User: What chemical problem does a nanobody face on this HTH psq-type domain-containing protein?

Advisor: The site mixes helices and loops, with oily side chains lying among charged groups and exposed backbone. A binder has to cover the oily parts while replacing the hydrogen bonds that polar groups lose when water leaves. All structures here, and all gains, losses and ties, are computed estimates rather than measurements.

User: These are the sequences, numbered sequentially along each chain rather than by an antibody scheme.

Target: MLSKNHHFLKKFSISDAAIAYRKPRSTILKYIKSGDFELDYNNLIEYSQLVKKLGEITSPIRDERDQQIEKLKDEVMHLKKQLNFFKYTSISNKHRLLISHKDSI

Starting nanobody: QVQLQESGGGLVQAGGSLRLSCAASGNIFNILAMGWYRQAPGKEREFVASIFVSGVTNYADSVKGRFTISRDNAKNTVYLQMNSLKPEDTAVYYCAVARISYSSGPKLYIYWGQGTQVTVSS

Predicted structure:
Amino acid sequence: MLSKNHHFLKKFSISDAAIAYRKPRSTILKYIKSGDFELDYNNLIEYSQLVKKLGEITSPIRDERDQQIEKLKDEVMHLKKQLNFFKYTSISNKHRLLISHKDSI
Amino acid sequence: QVQLQESGGGLVQAGGSLRLSCAASGNIFNILAMGWYRQAPGKEREFVASIFVSGVTNYADSVKGRFTISRDNAKNTVYLQMNSLKPEDTAVYYCAVARISYSSGPKLYIYWGQGTQVTVSS
């Protein structure tokens, strides 16, 4: 479950946006000049504008929970592979039975 | 891992003041913001105030003009000065730290303190 990142991701200064997206300040300034970002009267950039140009900042579950989620995904994938194997084996057995019936006739 | 140590809670009469502190230690690289949330009994945890590393602040409407968030950069400590306290402000106040990570794009990790009780009597 994503934690509520309520007001940490609302409005950004140029410096905060550069830090958040690991970009030089000059890159953020370039996007302002090109019209990709508009500053409000406090010289802040709305998060929605950053998302449109640079993408979302995701807020994953705590590291322990992320590890548990990845472990469960691996288990599901393993079980799906086992299911597909049983389906393949079952089809193969039906094919052998069909061949056996043809030989008797 | 980020360790948070909160202090400054207590009992105060309505109209009074309290100052909360929260010191961050451990893996404090790439801290984007620090802030405060609160949770009253039977209610969801709600945002109170935040301060970005740049000094940009944000406040919930219910506390604007009464609460002030500030930061001591040298100590990685955030403060919440709470003035004109009301009984409605009674809650457990939680310090929060938002750390940014860049692997596979930007990711925000939020770390929580244990909470400190603030009780405002009428």
């Amino acid at each position: 479950m994503l934690s509520k990142n309520h007001h940490f991701l609302k409005k950004f200064s140029i410096s905060d946006a550069a830090i958040a997206y690991r970009k030089p300040r000059s890159t953020i300034l370039k996007y302002i000049k090109s019209g990709d970002f508009e500053l409000d009267y406090n010289n802040l950039i709305e998060y929605s504008q950053l998302v449109k140009k640079l993408g979302e900042i995701t807020s994953p579950i705590r590291d322990e929970r992320d590890q548990q989620i990845e472990k469960l995904k691996d288990e599901v994938m393993h079980l799906k592979k086992q299911l597909n194997f049983f389906k393949y084996t079952s089809i193969s057995n039906k094919h052998r039975l069909l061949i056996s019936h043809k030989d008797s006739i | 891992q980020v360790q948070l140590q909160e202090s400054g809670g207590g009992l105060v009469q309505a109209g009074g003041s309290l100052r909360l502190s929260c010191a961050a230690s451990g893996n404090i690289f790439n801290i984007l913001a620090m802030g405060w949330y609160r949770q009253a009994p039977g209610k969801e945890r709600e945002f109170v105030a935040s301060i970005f590393v740049s000094g940009v602040t944000n406040y919930a409407d219910s506390v604007k003009g009464r609460f002030t968030i500030s930061r001591d950069n040298a100590k990685n400590t955030v403060y919440l000065q709470m003035n004109s306290l009301k009984p409605e402000d009674t809650a457990v106040y939680y310090c929060a730290v938002a750390r940014i990570s860049y692997s596979s794009g930007p990711k925000l990790y939020i770390y929580w303190g244990q909470g400190t009780q603030v009780t405002v009597s009428s």

Each candidate edits the parent, meaning the best nanobody so far. What happens with L32R and L108T? L32, in CDR1, touches target A20. L108, in CDR3, touches target L9 and hydrogen-bonds through its backbone to target T58 and S59.

Advisor: Predicted affinity decreases sharply, and no reliable binding mode emerges. Replacing leucines with a charged and a small polar residue may remove needed hydrophobic contact, but the blame cannot be divided.

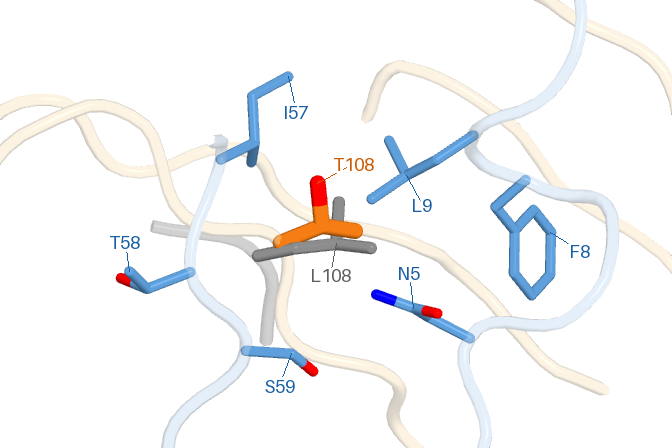
L108T is overlaid on the parent's pose near target L9, T58 and S59, with the old side chain gray, the new one orange and target residues blue. These views use one predicted model apiece and draw its polar contacts as dashes; a bond that most other predictions lack is treated as absent in the text.

User: What about F52N with P106T? F52, in CDR2, lies against target F8, F12 and D16. P106, in CDR3, touches target Y21 and I57 and pairs backbones with T58.

Advisor: The pair decreases predicted affinity. N52 hydrogen-bonds to target D16 and the K11 backbone but leaves F8 and F12, while T106 loses target Y21. The new polar bonds probably do not repay the lost aromatic contacts.

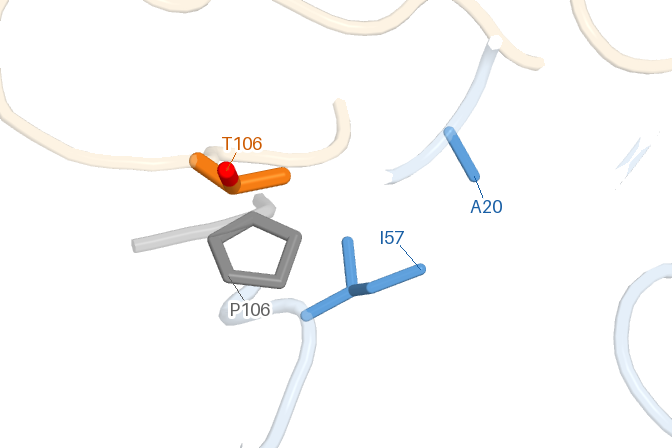
P106T is shown with target A20 and I57.

User: And F52L, at that same phenylalanine, with Y109P? Y109, in CDR3, rests on target P60.

Advisor: Predicted affinity is essentially unchanged, so the starting nanobody remains the parent. L52 keeps target F12 and D16, while P109 only grazes target D63. Binder L108 loses its backbone bond to target T58 and binder N58 gains one to target H7, so losses and gains may cancel.

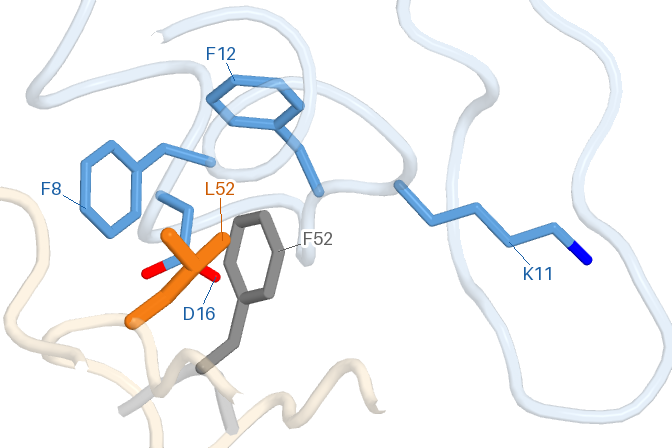
F52L is shown with target F8, K11, F12 and D16.

User: How do V56I and Y102I fare? V56, in CDR2, touches target L44. Y102, in CDR3, contacts target I19 and R22 and hydrogen-bonds to the I19 backbone.

Advisor: Together they decrease predicted affinity. I56 still meets target L44, but I102 turns toward target D74 and M77, holding R22 through a backbone bond. Binder S54 and P106 lose backbone bonds too. Losing the aromatic ring may unsettle the loop, though neither edit is tested alone.

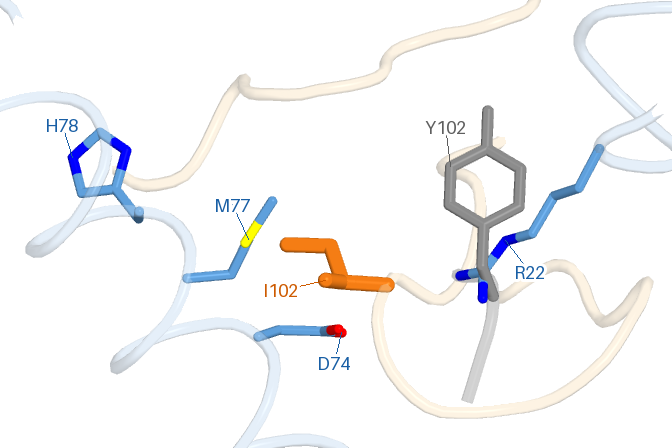
Y102I is shown with target R22, D74, M77 and H78.

User: Suppose F52L, at the residue touching target F8, F12 and D16, comes with I100S. I100, in CDR3, touches target A20.

Advisor: Predicted affinity increases, and this candidate becomes the parent. The nanobody shifts, with L52 against target F8 and D16. S100 keeps target A20 and hydrogen-bonds to the I19 backbone, a role binder Y102 gives up. Binder L32 and V53 also reach target D16. A small hydroxyl plausibly lets the loop settle against the helix, but the gain belongs to the pair.

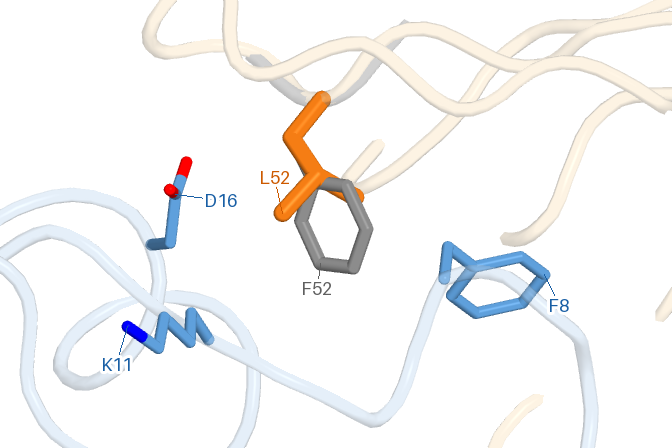
F52L is shown with target F8, K11 and D16.

User: What does S101D do? This CDR3 serine hydrogen-bonds through its backbone to target R22.

Advisor: It leaves predicted affinity about level and is not kept. D101 forms a salt bridge with target R22, but the attraction may only just repay the cost of pulling water off the charges.

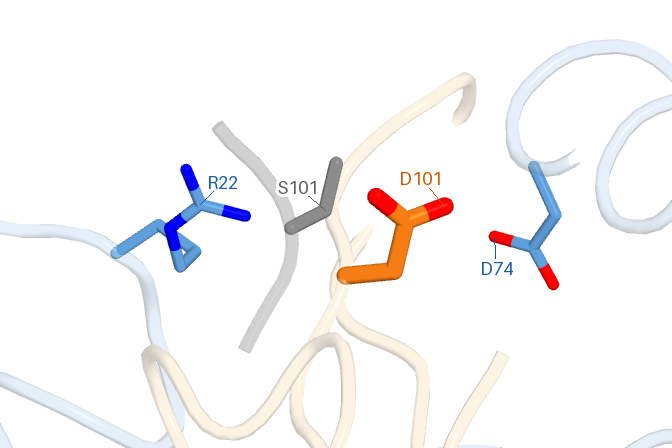
S101D is shown with target R22 and D74.

User: And Y102W? In this parent, Y102 lies against target R22.

Advisor: Here predicted affinity increases, and W102 is carried forward. It keeps target R22 and adds Y21. The broader indole ring probably spans both, offering an aromatic face that suits arginine as well as tyrosine.

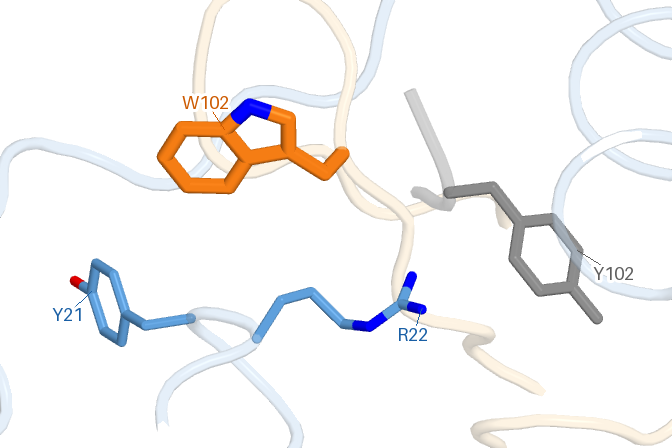
Y102W is shown with target Y21 and R22.

User: What comes of F29S with I110D? F29, in CDR1, touches target H78, and I110, in CDR3, touches target L2 and H6.

Advisor: An increase in predicted affinity makes this the new parent. S29 has no lasting contact, while D110 hydrogen-bonds to target H6. Binder L108 also gains target H6, and framework Y37 gains target N5. A carboxylate is a plausible partner for histidine, though F29S may contribute too.

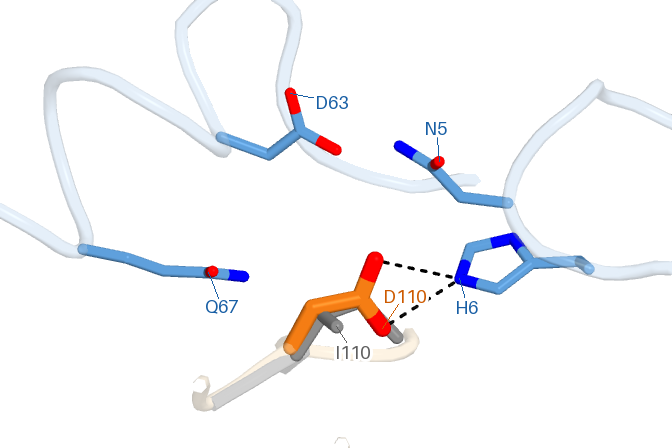
I110D is shown with target N5, H6, D63 and Q67.

User: How about L32M? L32 now sits among target F8, F12, D16, I19 and A20.

Advisor: Predicted affinity decreases steeply. M32 keeps those neighbors except target F8, and binder W102 loses target Y21 and K23. Leucine's branched shape may fit where a flexible methionine does not, although the contacts hardly explain so large a drop.

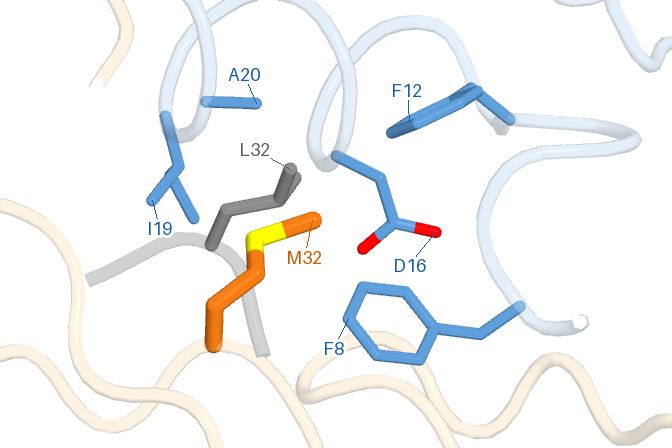
L32M is shown with target F8, F12, D16, I19 and A20.

User: What about N30S and D110S? N30, in CDR1, touches target R22, and D110 hydrogen-bonds to target H6.

Advisor: This candidate shows a decrease in predicted affinity. S30 only brushes target I19 and R22, and S110 scarcely reaches H6. Both serines may be too short, and a new bond from binder S100 to target R22 does not compensate.

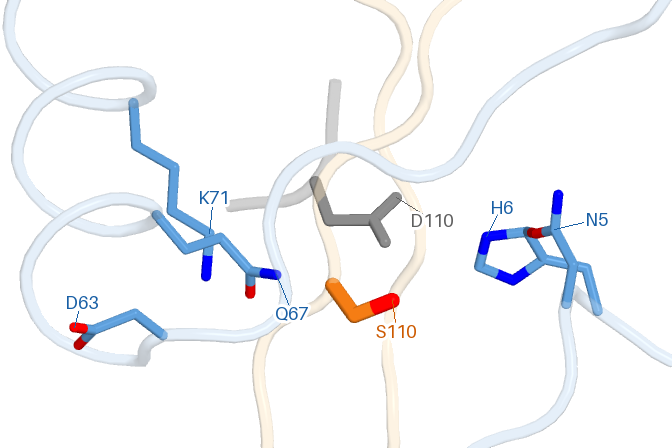
D110S is shown with target N5, H6, D63, Q67 and K71.

User: And L32G, at the leucine among target F8, F12, D16, I19 and A20?

Advisor: The decrease in predicted affinity is large, and no dependable placement is found. Glycine presumably leaves a hollow between the target's aromatic residues and its helix, and may loosen CDR1.

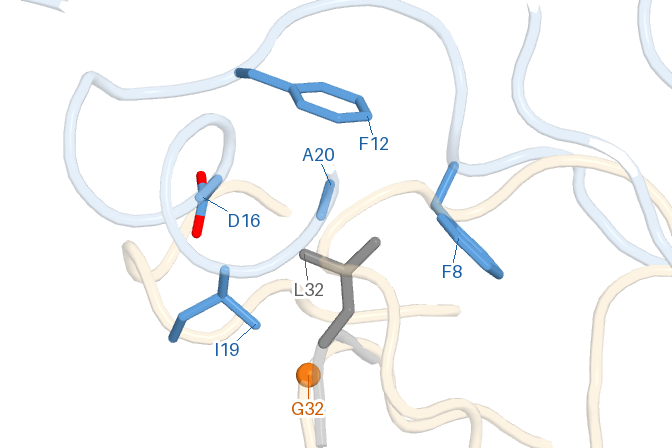
L32G is overlaid on the parent's pose with target F8, F12, D16, I19 and A20.

User: What happens with S101R and Y109P? S101 now only skims target R22, and Y109 rests on target P60.

Advisor: Predicted affinity decreases. The nanobody shifts, P109 meets target F8, and binder L32 loses target F8 and D16. R101 bonds to target R22 through its backbone but brings the positive charges close together. Repulsion is a reasonable suspect, though the proline may share responsibility.

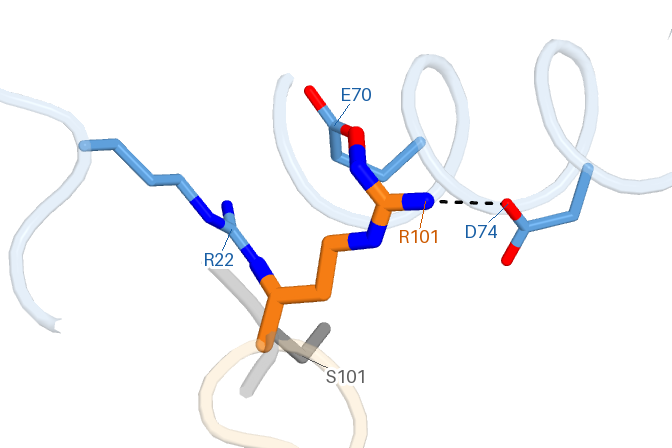
S101R is shown with target R22, E70 and D74.

User: What of P106L? The proline touches target Y21 and I57 and pairs backbones with T58.

Advisor: The edit decreases predicted affinity. L106 keeps target Y21 and the T58 bond but loses I57, and the nanobody shifts, giving up contacts such as binder V53 with target D16. Proline's compact, rigid ring probably holds CDR3 in a shape that reaches both Y21 and I57.

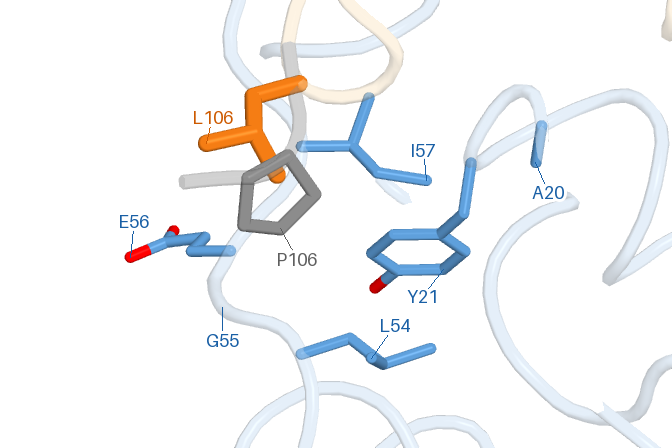
P106L is shown with target A20, Y21, L54, G55, E56 and I57.

User: And A33V with A98L? These alanines, in CDR1 and CDR3, both touch target F8.

Advisor: With both, predicted affinity decreases. The larger side chains still meet target F8, but binder L32 loses it and binder Y37 loses target N5. The added bulk likely crowds the recess that receives the ring.

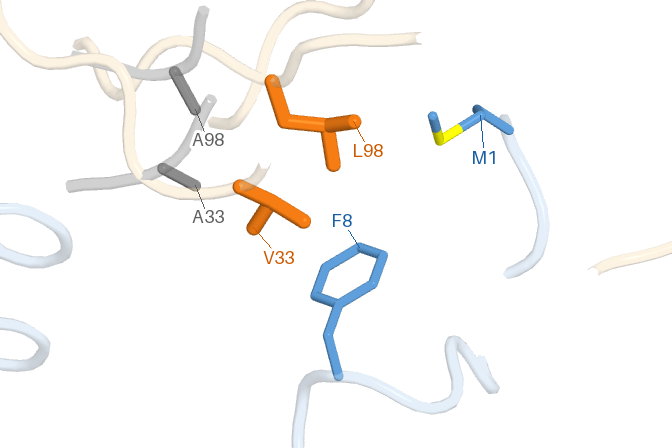
A98L and A33V are shown with target M1 and F8.

User: How do A98P and L108G fare? A98 touches target F8. L108 contacts target H6, F8 and I57, with backbone bonds to T58 and S59.

Advisor: They bring a large decrease in predicted affinity. The nanobody docks differently, with P98 still on target F8 but G108 making no persistent contact. Glycine may remove an anchor, and proline may distort the base of CDR3; the effects are not separated.

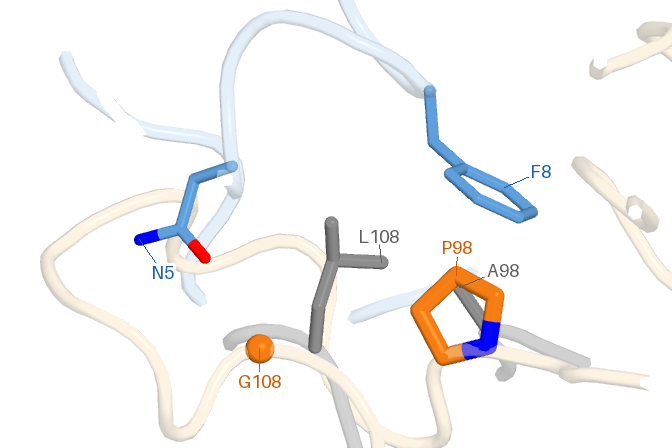
L108G and A98P are shown with target N5 and F8.

User: What does S101Y do, at the serine skimming target R22?

Advisor: Predicted affinity holds steady, and the parent stays. Y101 reaches target P60 while binder Y109 loses it, which looks like one tyrosine taking over the other's job.

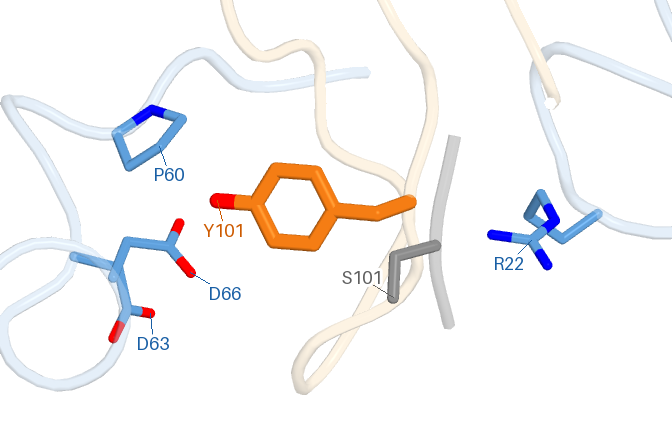
S101Y is shown with target R22, P60, D63 and D66.

User: And D110E, at the aspartate bonded to target H6?

Advisor: It decreases predicted affinity. E110 loses target H6 and only brushes L2 and S3, while binder L32 loses target F8. Since the charge is the same, the extra methylene probably puts the carboxylate out of position.

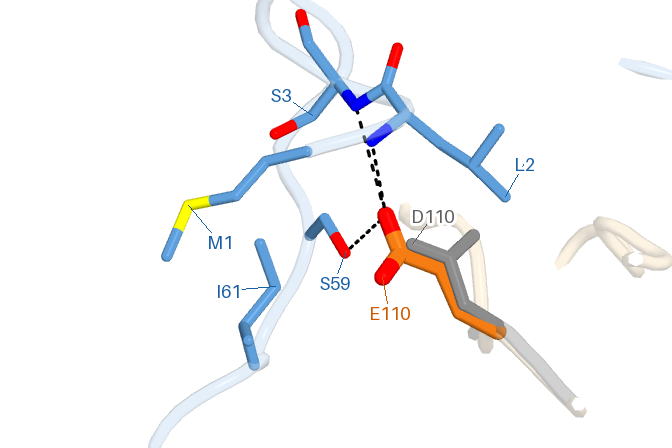
D110E is shown with target M1, L2, S3, S59 and I61.

User: What about N30S with L32K? N30 touches target R22, and L32 lies among target F8, F12, D16, I19 and A20.

Advisor: Predicted affinity decreases greatly, with no trustworthy complex to inspect. Burying lysine among mostly oily neighbors would be costly even with target D16 nearby. That fits the other L32 edits, though N30S may add to the loss.

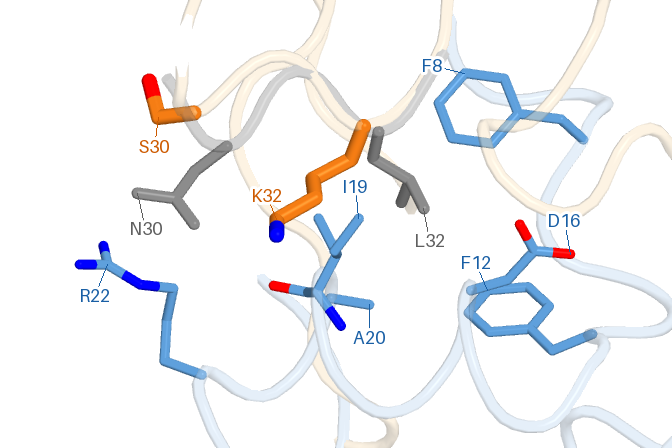
L32K and N30S are overlaid on the parent's pose with target F8, F12, D16, I19, A20 and R22.

User: How does S100G fare? S100 touches target I19 and A20, hydrogen-bonds to the I19 backbone, and uses its own backbone to bond to R22.

Advisor: Predicted affinity decreases. G100 makes no stable contact, and binder W102 loses target Y21. The serine's hydroxyl likely pins this stretch of CDR3 to the helix, whereas glycine leaves it mobile.

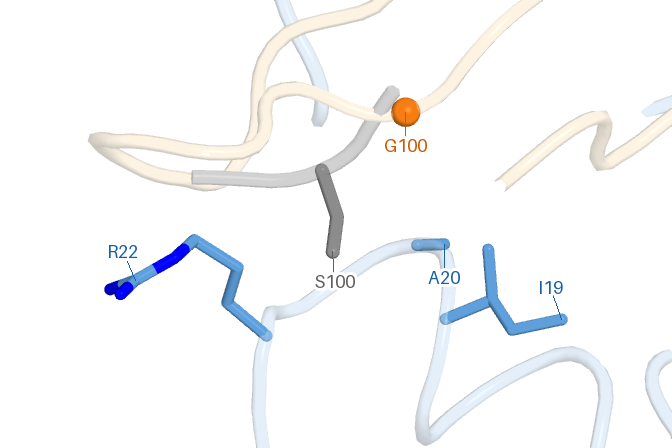
S100G is shown with target I19, A20 and R22.

User: Which design is best overall?

Advisor: The parent carrying F29S, F52L, I100S, Y102W and I110D. Its predicted affinity is far above the starting nanobody's, and its interface is modelled with confidence.

Final nanobody: QVQLQESGGGLVQAGGSLRLSCAASGNISNILAMGWYRQAPGKEREFVASILVSGVTNYADSVKGRFTISRDNAKNTVYLQMNSLKPEDTAVYYCAVARSSWSSGPKLYDYWGQGTQVTVSS

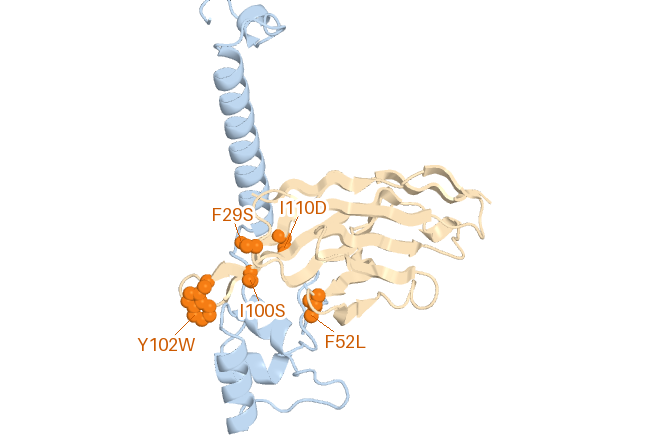
The final complex shows the target in pale blue, the nanobody in pale orange and the side chains that differ from the start as orange spheres.

User: So what does this target want from a binder?

Advisor: The predictions favor a close hydrophobic fit around target F8, F12, I19 and A20. Binder L32 is central, since every candidate replacing it shows a large decrease in predicted affinity. Small A33 and A98 appear to leave room for target F8, with L52 and L108 alongside.

Polar groups seem to need exact placement: binder S100 at the target I19 backbone, S54 at target D16, and D110 at target H6. The predictions also favor a broad aromatic at binder 102 over target Y21 and R22, and proline at 106, whose backbone joins that of L108 in pairing with target T58. Binder 101 tolerates aspartate or tyrosine without gain.

They argue against charge, glycine or even methionine at binder 32, and against glycine at 100 or glutamate at 110. On the weaker evidence of paired edits, they also disfavor bulk at 33 and 98, shrinking 108, and placing a positive charge beside target R22.